Engineer: The target is snake erythropoietin: MGKPGLILFLLVWGFLDPALPAPARPVCDQSVMNKFIQDASKMENEIVALCEDSCNLPEHVTVMDTRVNFPDWRAMNRSRQASEVWWGQALLSVAVGQVKTQQPRMRPFLRQLEVMESGLRSIREILRRHNAQADPQDETSTRTLSVQTVKKLFSVYSSFLRGRVNLFIASACQGNGR

The starting minibinder is: DVELRIWLRIQYAERRAIARVRARAKRRGLSPRETDNAVDEVEDDFDDYEDALAEHFLAKIRRRGQ

In silico complex, binder last:
Amino acid sequence: MGKPGLILFLLVWGFLDPALPAPARPVCDQSVMNKFIQDASKMENEIVALCEDSCNLPEHVTVMDTRVNFPDWRAMNRSRQASEVWWGQALLSVAVGQVKTQQPRMRPFLRQLEVMESGLRSIREILRRHNAQADPQDETSTRTLSVQTVKKLFSVYSSFLRGRVNLFIASACQGNGR
Amino acid sequence: DVELRIWLRIQYAERRAIARVRARAKRRGLSPRETDNAVDEVEDDFDDYEDALAEHFLAKIRRRGQ
Repeated sequence: MGKPGLILFLLVWGFLDPALPAPARPVCDQSVMNKFIQDASKMENEIVALCEDSCNLPEHVTVMDTRVNFPDWRAMNRSRQASEVWWGQALLSVAVGQVKTQQPRMRPFLRQLEVMESGLRSIREILRRHNAQADPQDETSTRTLSVQTVKKLFSVYSSFLRGRVNLFIASACQGNGR
Repeated sequence: DVELRIWLRIQYAERRAIARVRARAKRRGLSPRETDNAVDEVEDDFDDYEDALAEHFLAKIRRRGQ
């Protein structure tokens, strides 16, 4: 039989991987999502103030098309919705990393880019707590956009949070929070 | 189905607004990049309608869980 104290001991000493089967609590407090959305809006406003005519990226990056197709979204089961949100955050995370390497041109926006990157890491953990998983088959059916300005990148991030992420969490928590 | 009808109206209005911006950009001789930036502005303006629809749908999800 197991040693219950051993598991606690290993967690205290950091021997267990955070991905081990220790219970994970889903994030259902709307104030958590409201904070991320407010931060995204603040960063978007700061970018607009820093850009005169445009903030062209030296190299375009690819993200998910964040516009919600409501008929398709309602037809998706929970697993497909989770995969859509997972791929959206994954593509945005890669795009942010690519934009950060476009120095020195992106130096004025580095703080805002790091806030987005940190926000995406937090969204990934929230999705993990809701048992969201990537499905490789869903990648090929995901619509993408080519992003050519820093302003558009932040607009896409903000729309992603307000749309797909918020909708997924609301649906997931409705089933879990009863 | 109210959400579908609202979504279709938003898509139609946005498509028309983008077409007008592209037509104006062509008349003014804007580069492809300048044209795409102008289209991005229209898409950002329609984000308010997208947000309102998302909030309406969120409210419906919450009521069904009561």

Analyst: All structures and binding changes here are computed predictions, unconfirmed by measurement.

Engineer: The first step is I61E, in binder helix 2, where Ile61 grazes target Leu167, Ala170, Ser171 and Gln174. Does it leave binding intact?

Analyst: Yes, predicted binding is essentially untouched, so the start remains the reference, the design to beat. Glu61 forms a salt bridge with target Arg74 while binder Asp1 loses its own, so the shifts may cancel.

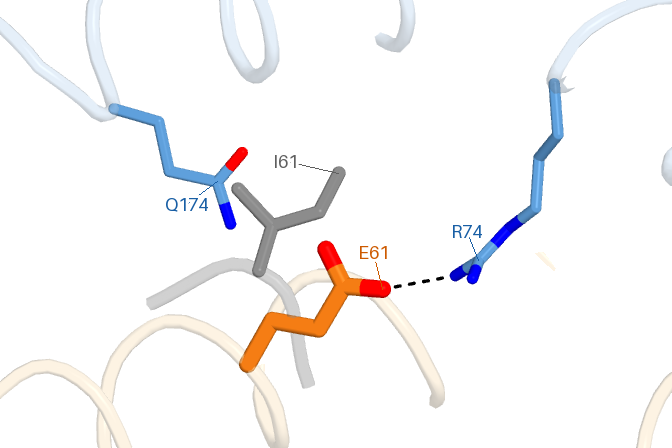
I61E near target Arg74 and Gln174 (blue), with the old side chain gray, the new one orange and the old binder laid onto the new pose. Here and below, any dashes link polar atoms that lie close in one sampled model; the text follows the consensus of the predictions, so the two can differ.

Engineer: Binder Arg33, in helix 2, rests against target Asn56 and hydrogen-bonds to the backbone of Leu57 and Gln148. Quick check on R33Y: gain, loss, or wash?

Analyst: A predicted loss. No reliable pose emerges, but tyrosine probably cannot reproduce arginine's hydrogen bonds to separate target loops.

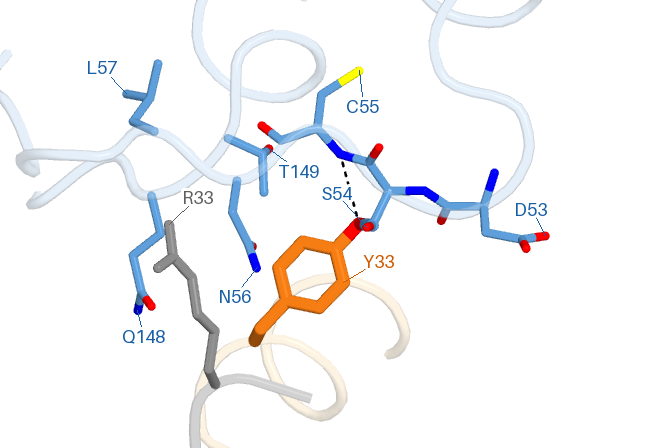
R33Y amid target Asn56, Leu57, Gln148 and their neighbors.

Engineer: Would one expect R33N, which puts a small amide at those same loops, to bind less well than the reference?

Analyst: Yes, weaker binding is predicted. The pose is uncertain, though asparagine may be too short to reach the target backbone.

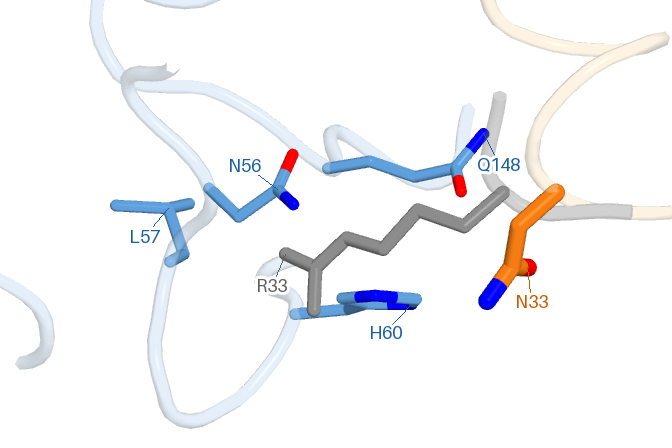
R33N with target Asn56, Leu57, His60 and Gln148.

Engineer: A turn along, binder Asp36 lies against target Gln148. Is the D36Q variant predicted to be a poorer binder than the reference?

Analyst: No, it is predicted to bind better and becomes the reference. Gln36 keeps that contact, while binder Glu43 gains a salt bridge to target Arg67 and binder Ala54 meets target Phe70. Removing a charge may help this acidic helix settle.

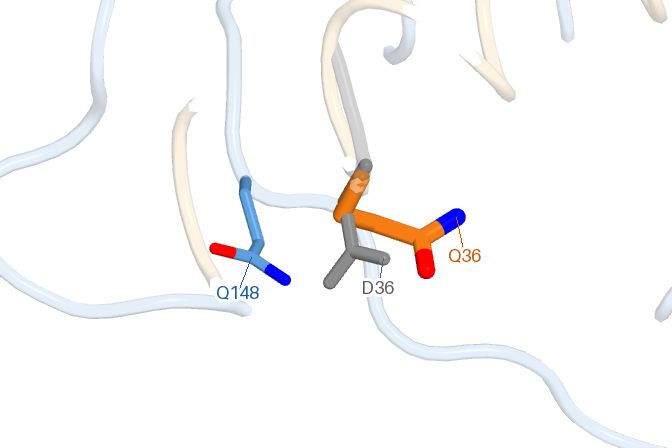
D36Q beside target Gln148.

Engineer: Binder Arg33 now touches target Asn56 and hydrogen-bonds to the Leu57 backbone. Does R33K leave binding intact?

Analyst: No, it impairs predicted binding, and the placement is unclear. Lysine keeps the charge, which suggests that arginine's flat, hydrogen-bonding guanidinium group is what matters.

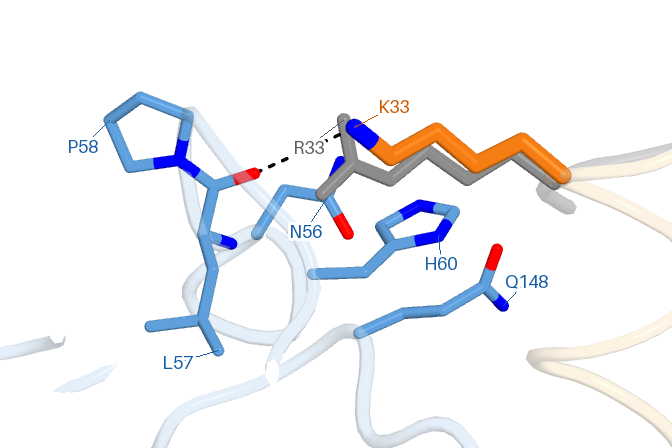
R33K with target Asn56, Leu57, Pro58, His60 and Gln148.

Engineer: Binder Leu58, late in helix 2, sits against target Asn166 and Leu167. L58P: gain, loss, or wash?

Analyst: A large predicted loss, without a dependable pose. Proline lacks the backbone hydrogen-bond donor a helix needs and probably distorts this stretch.

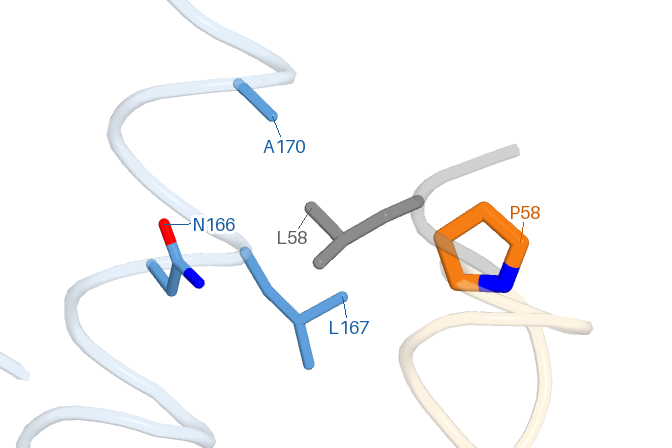
L58P laid onto the earlier design's pose, near target Asn166, Leu167 and Ala170.

Engineer: Midway along helix 2, binder Glu41 forms a salt bridge with target Lys151. Would one expect E41R to bind less well?

Analyst: Yes, weaker binding is expected. Arg41 finds no lasting partner, and the reversed charge likely turns attraction to that lysine into repulsion.

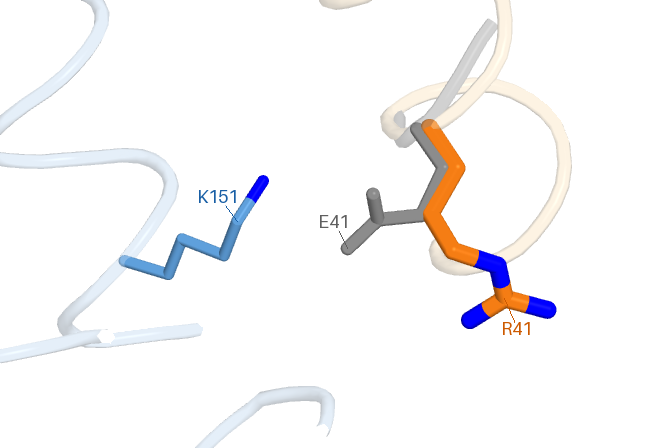
E41R with target Lys151.

Engineer: Near that helix's end, binder Arg62 only brushes target Gln30. Is the R62E variant modelled as a poorer binder?

Analyst: Yes, a poorer one by prediction, with an unresolved pose. So light a contact does not explain the drop.

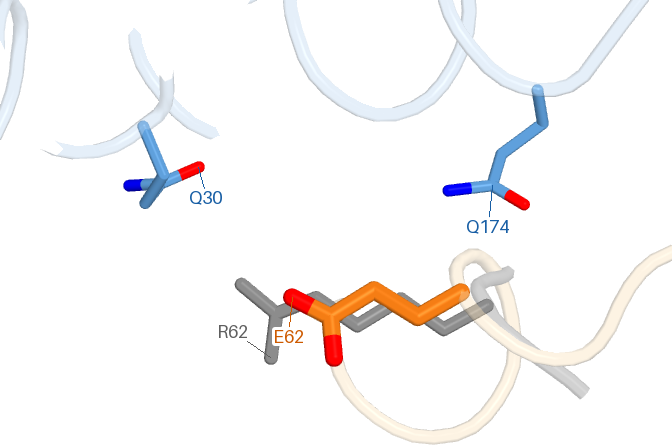
R62E with target Gln30 and Gln174.

Engineer: Binder Phe57, in helix 2, leans on target Phe70. Does F57N leave binding intact?

Analyst: No, it severely impairs modelled binding. There is no trustworthy pose, but a small polar amide presumably cannot cover the target's hydrophobic ring.

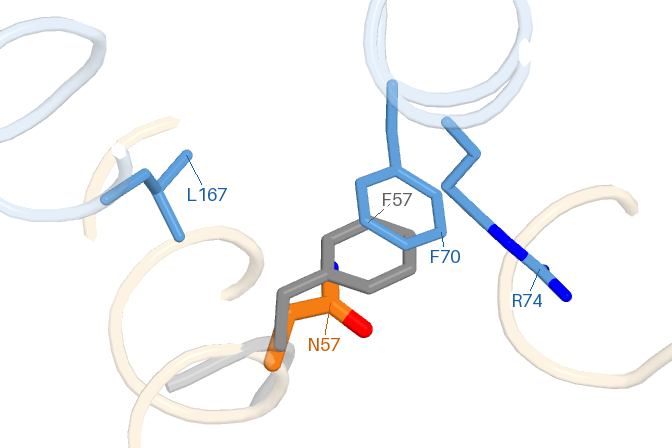
F57N with target Phe70, Arg74 and Leu167.

Engineer: In helix 1, binder Leu8 has no consistent target contact. Quick check on L8Y: gain, loss, or wash?

Analyst: A predicted gain, and the mutation joins the reference. Tyr8 reaches target Pro71, likely extending the interface, since aromatic rings sit well against proline.

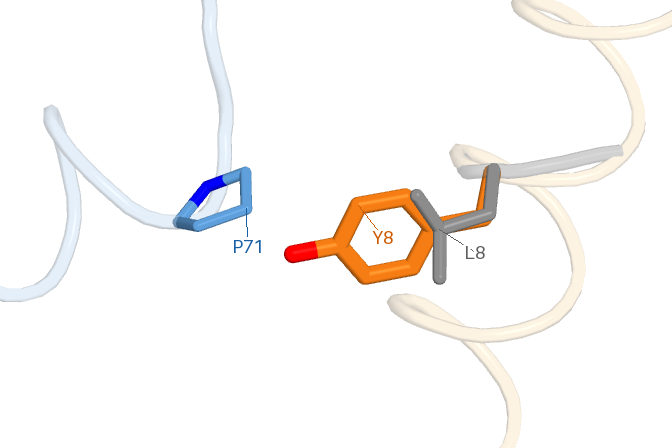
L8Y beside target Pro71.

Engineer: Binder Gln36 rests on target Gln148. Would one expect the Q36E variant to bind less well?

Analyst: Yes, weaker binding is predicted. Glu36 hardly reaches that residue. Both acids trail glutamine here, which points to charge more than length.

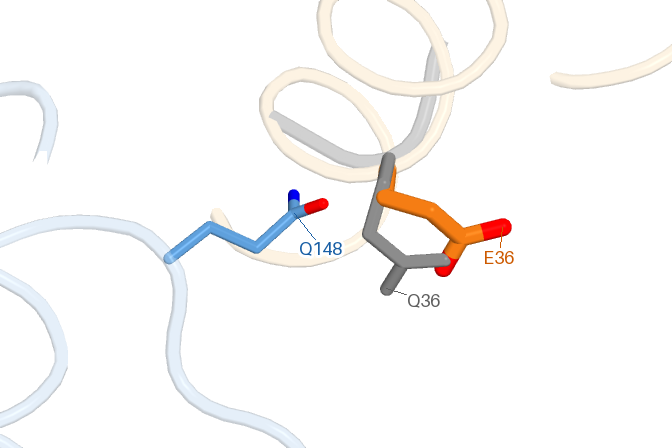
Q36E beside target Gln148.

Engineer: Next door, binder Asn37 hydrogen-bonds to target Asn56. Is the N37L variant predicted to be a poorer binder?

Analyst: Yes, it is computed to be poorer. Leu37 only skims target Asn56, Gln148 and Thr149. Binder Arg33 gains contact with target Gln148, apparently too little to replace the hydrogen bond.

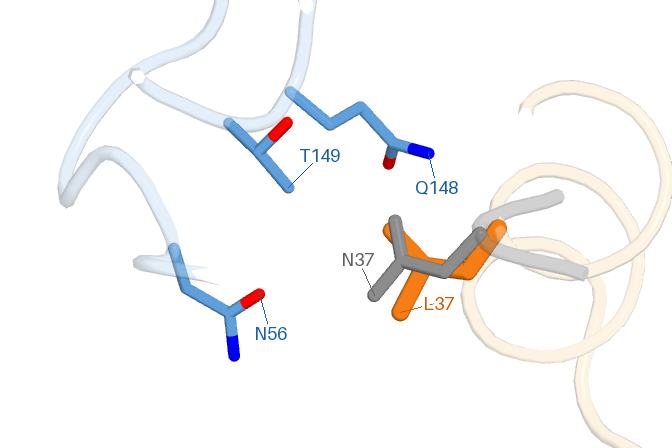
N37L with target Asn56, Gln148 and Thr149.

Engineer: Back to binder Leu58, against target Asn166 and Leu167. Does L58A leave binding intact?

Analyst: Yes, and it greatly improves predicted binding, giving a new reference. Ala58 keeps both contacts, binder Asp48 gains a salt bridge to target Arg162, and binder Asp51 hydrogen-bonds to target Ser159, though binder Phe57 leaves target Arg74. A small, helix-friendly residue may let the helix sit closer.

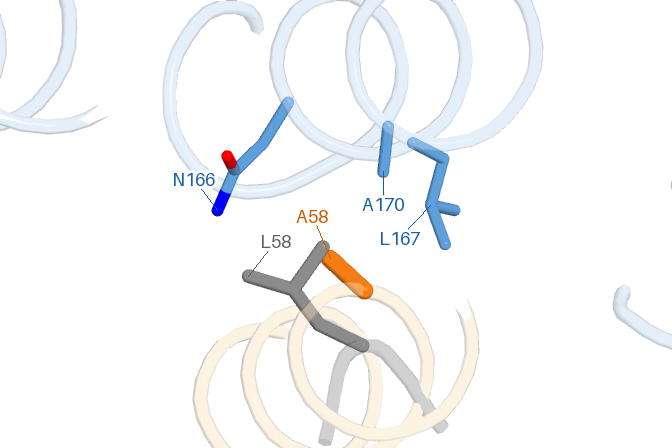
L58A with target Asn166, Leu167 and Ala170.

Engineer: Binder Asn37 now hydrogen-bonds to target Asn56 and Gln148. N37R: gain, loss, or wash?

Analyst: A predicted loss. Arg37 makes no stable contact, and binder Arg33 loses hold of target Asn56, Leu57 and Gln148. The long, charged newcomer may dislodge its neighbor.

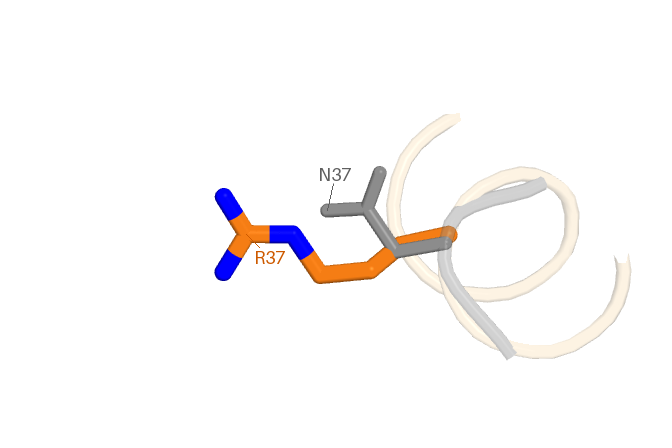
N37R, with the old binder laid onto the new pose and no target residue near enough to draw.

Engineer: Binder Ala58 nestles against target Asn166 and Leu167. Would one expect A58G to bind less well?

Analyst: Yes, weaker binding is expected, although binder Asp44 gains a salt bridge to target Lys151. Gly58 scarcely meets target Asn166, Leu167 and Ala170. Alanine's methyl probably supplies both packing and helix stability.

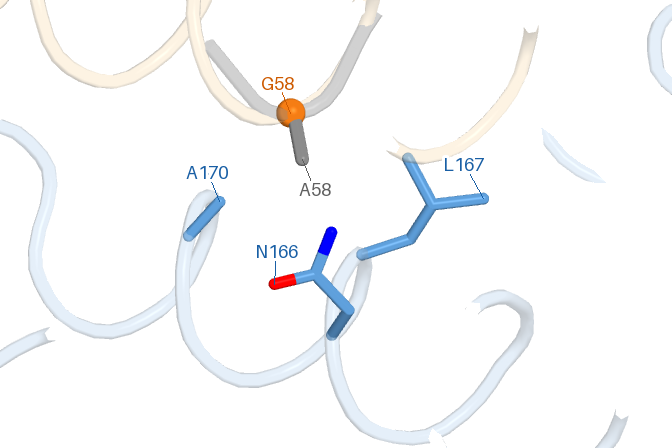
A58G with target Asn166, Leu167 and Ala170.

Engineer: This step pairs D44I with F57M in helix 2. Binder Asp44 forms a salt bridge with target Lys152 and a hydrogen bond with Ser155, while binder Phe57 contacts target Phe70. Is this variant expected to be a poorer binder?

Analyst: No, it is predicted to be better and becomes the reference. Ile44 lies against target Lys151, Lys152 and Ser155, perhaps exploiting the lysines' hydrocarbon stems. Met57 still meets target Phe70, and binder Glu41 adds packing against target Lys151. Neither mutation appears alone, so neither can take the credit.

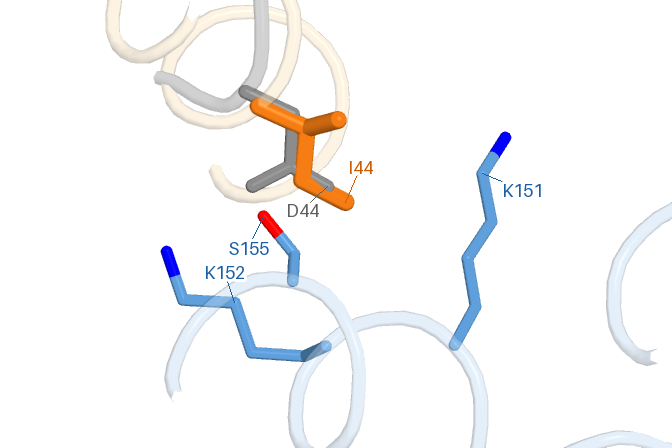
D44I with target Lys151, Lys152 and Ser155.

Engineer: Which design ranks highest overall?

Analyst: The one carrying L8Y, D36Q, D44I, F57M and L58A, predicted to bind far better than the start: DVELRIWYRIQYAERRAIARVRARAKRRGLSPRETQNAVDEVEIDFDDYEDALAEHMAAKIRRRGQ

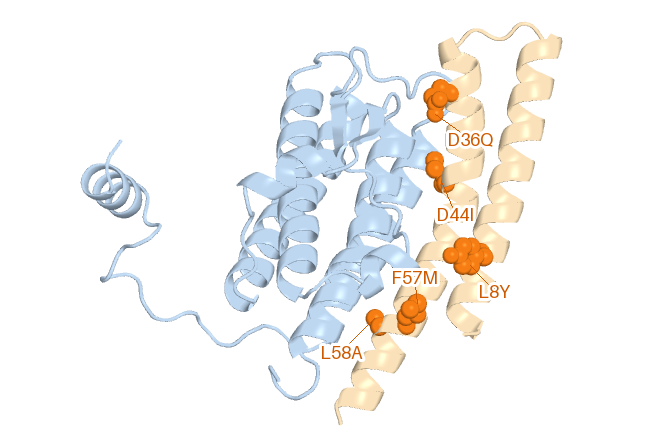
The whole final complex, target pale blue and binder pale orange, with side chains that differ from the start as orange spheres.

Engineer: What does this target want from a binder?

Analyst: The predictions favor an interface carried mainly by helix 2. At one end, they prefer binder Arg33 and Asn37 hydrogen-bonding to the target loops around Asn56 and Gln148, with neutral glutamine at binder position 36.

In the middle, they favor acids facing the target's basic residues: binder Glu41 for target Lys151, binder Glu43 for target Arg67 and Lys152, and binder Asp48, Asp51 and Glu55 for target Arg162. Isoleucine fits at binder position 44, at least alongside Met57.

Farther along the binder, they favor a hydrophobic side chain at 57, alanine at 58, and arginine over glutamate at 62. From helix 1, binder Leu4 and Trp7 cover the patch around target Pro71. Tyrosine is preferred at binder position 8, though its contact is not a steady feature of the final model.

The binder changes they disfavor are replacing Arg33 or Asn37, an acid at 36, charge reversal at 41, glycine or bulky leucine at 58 and, above all, polar asparagine at 57 or proline at 58.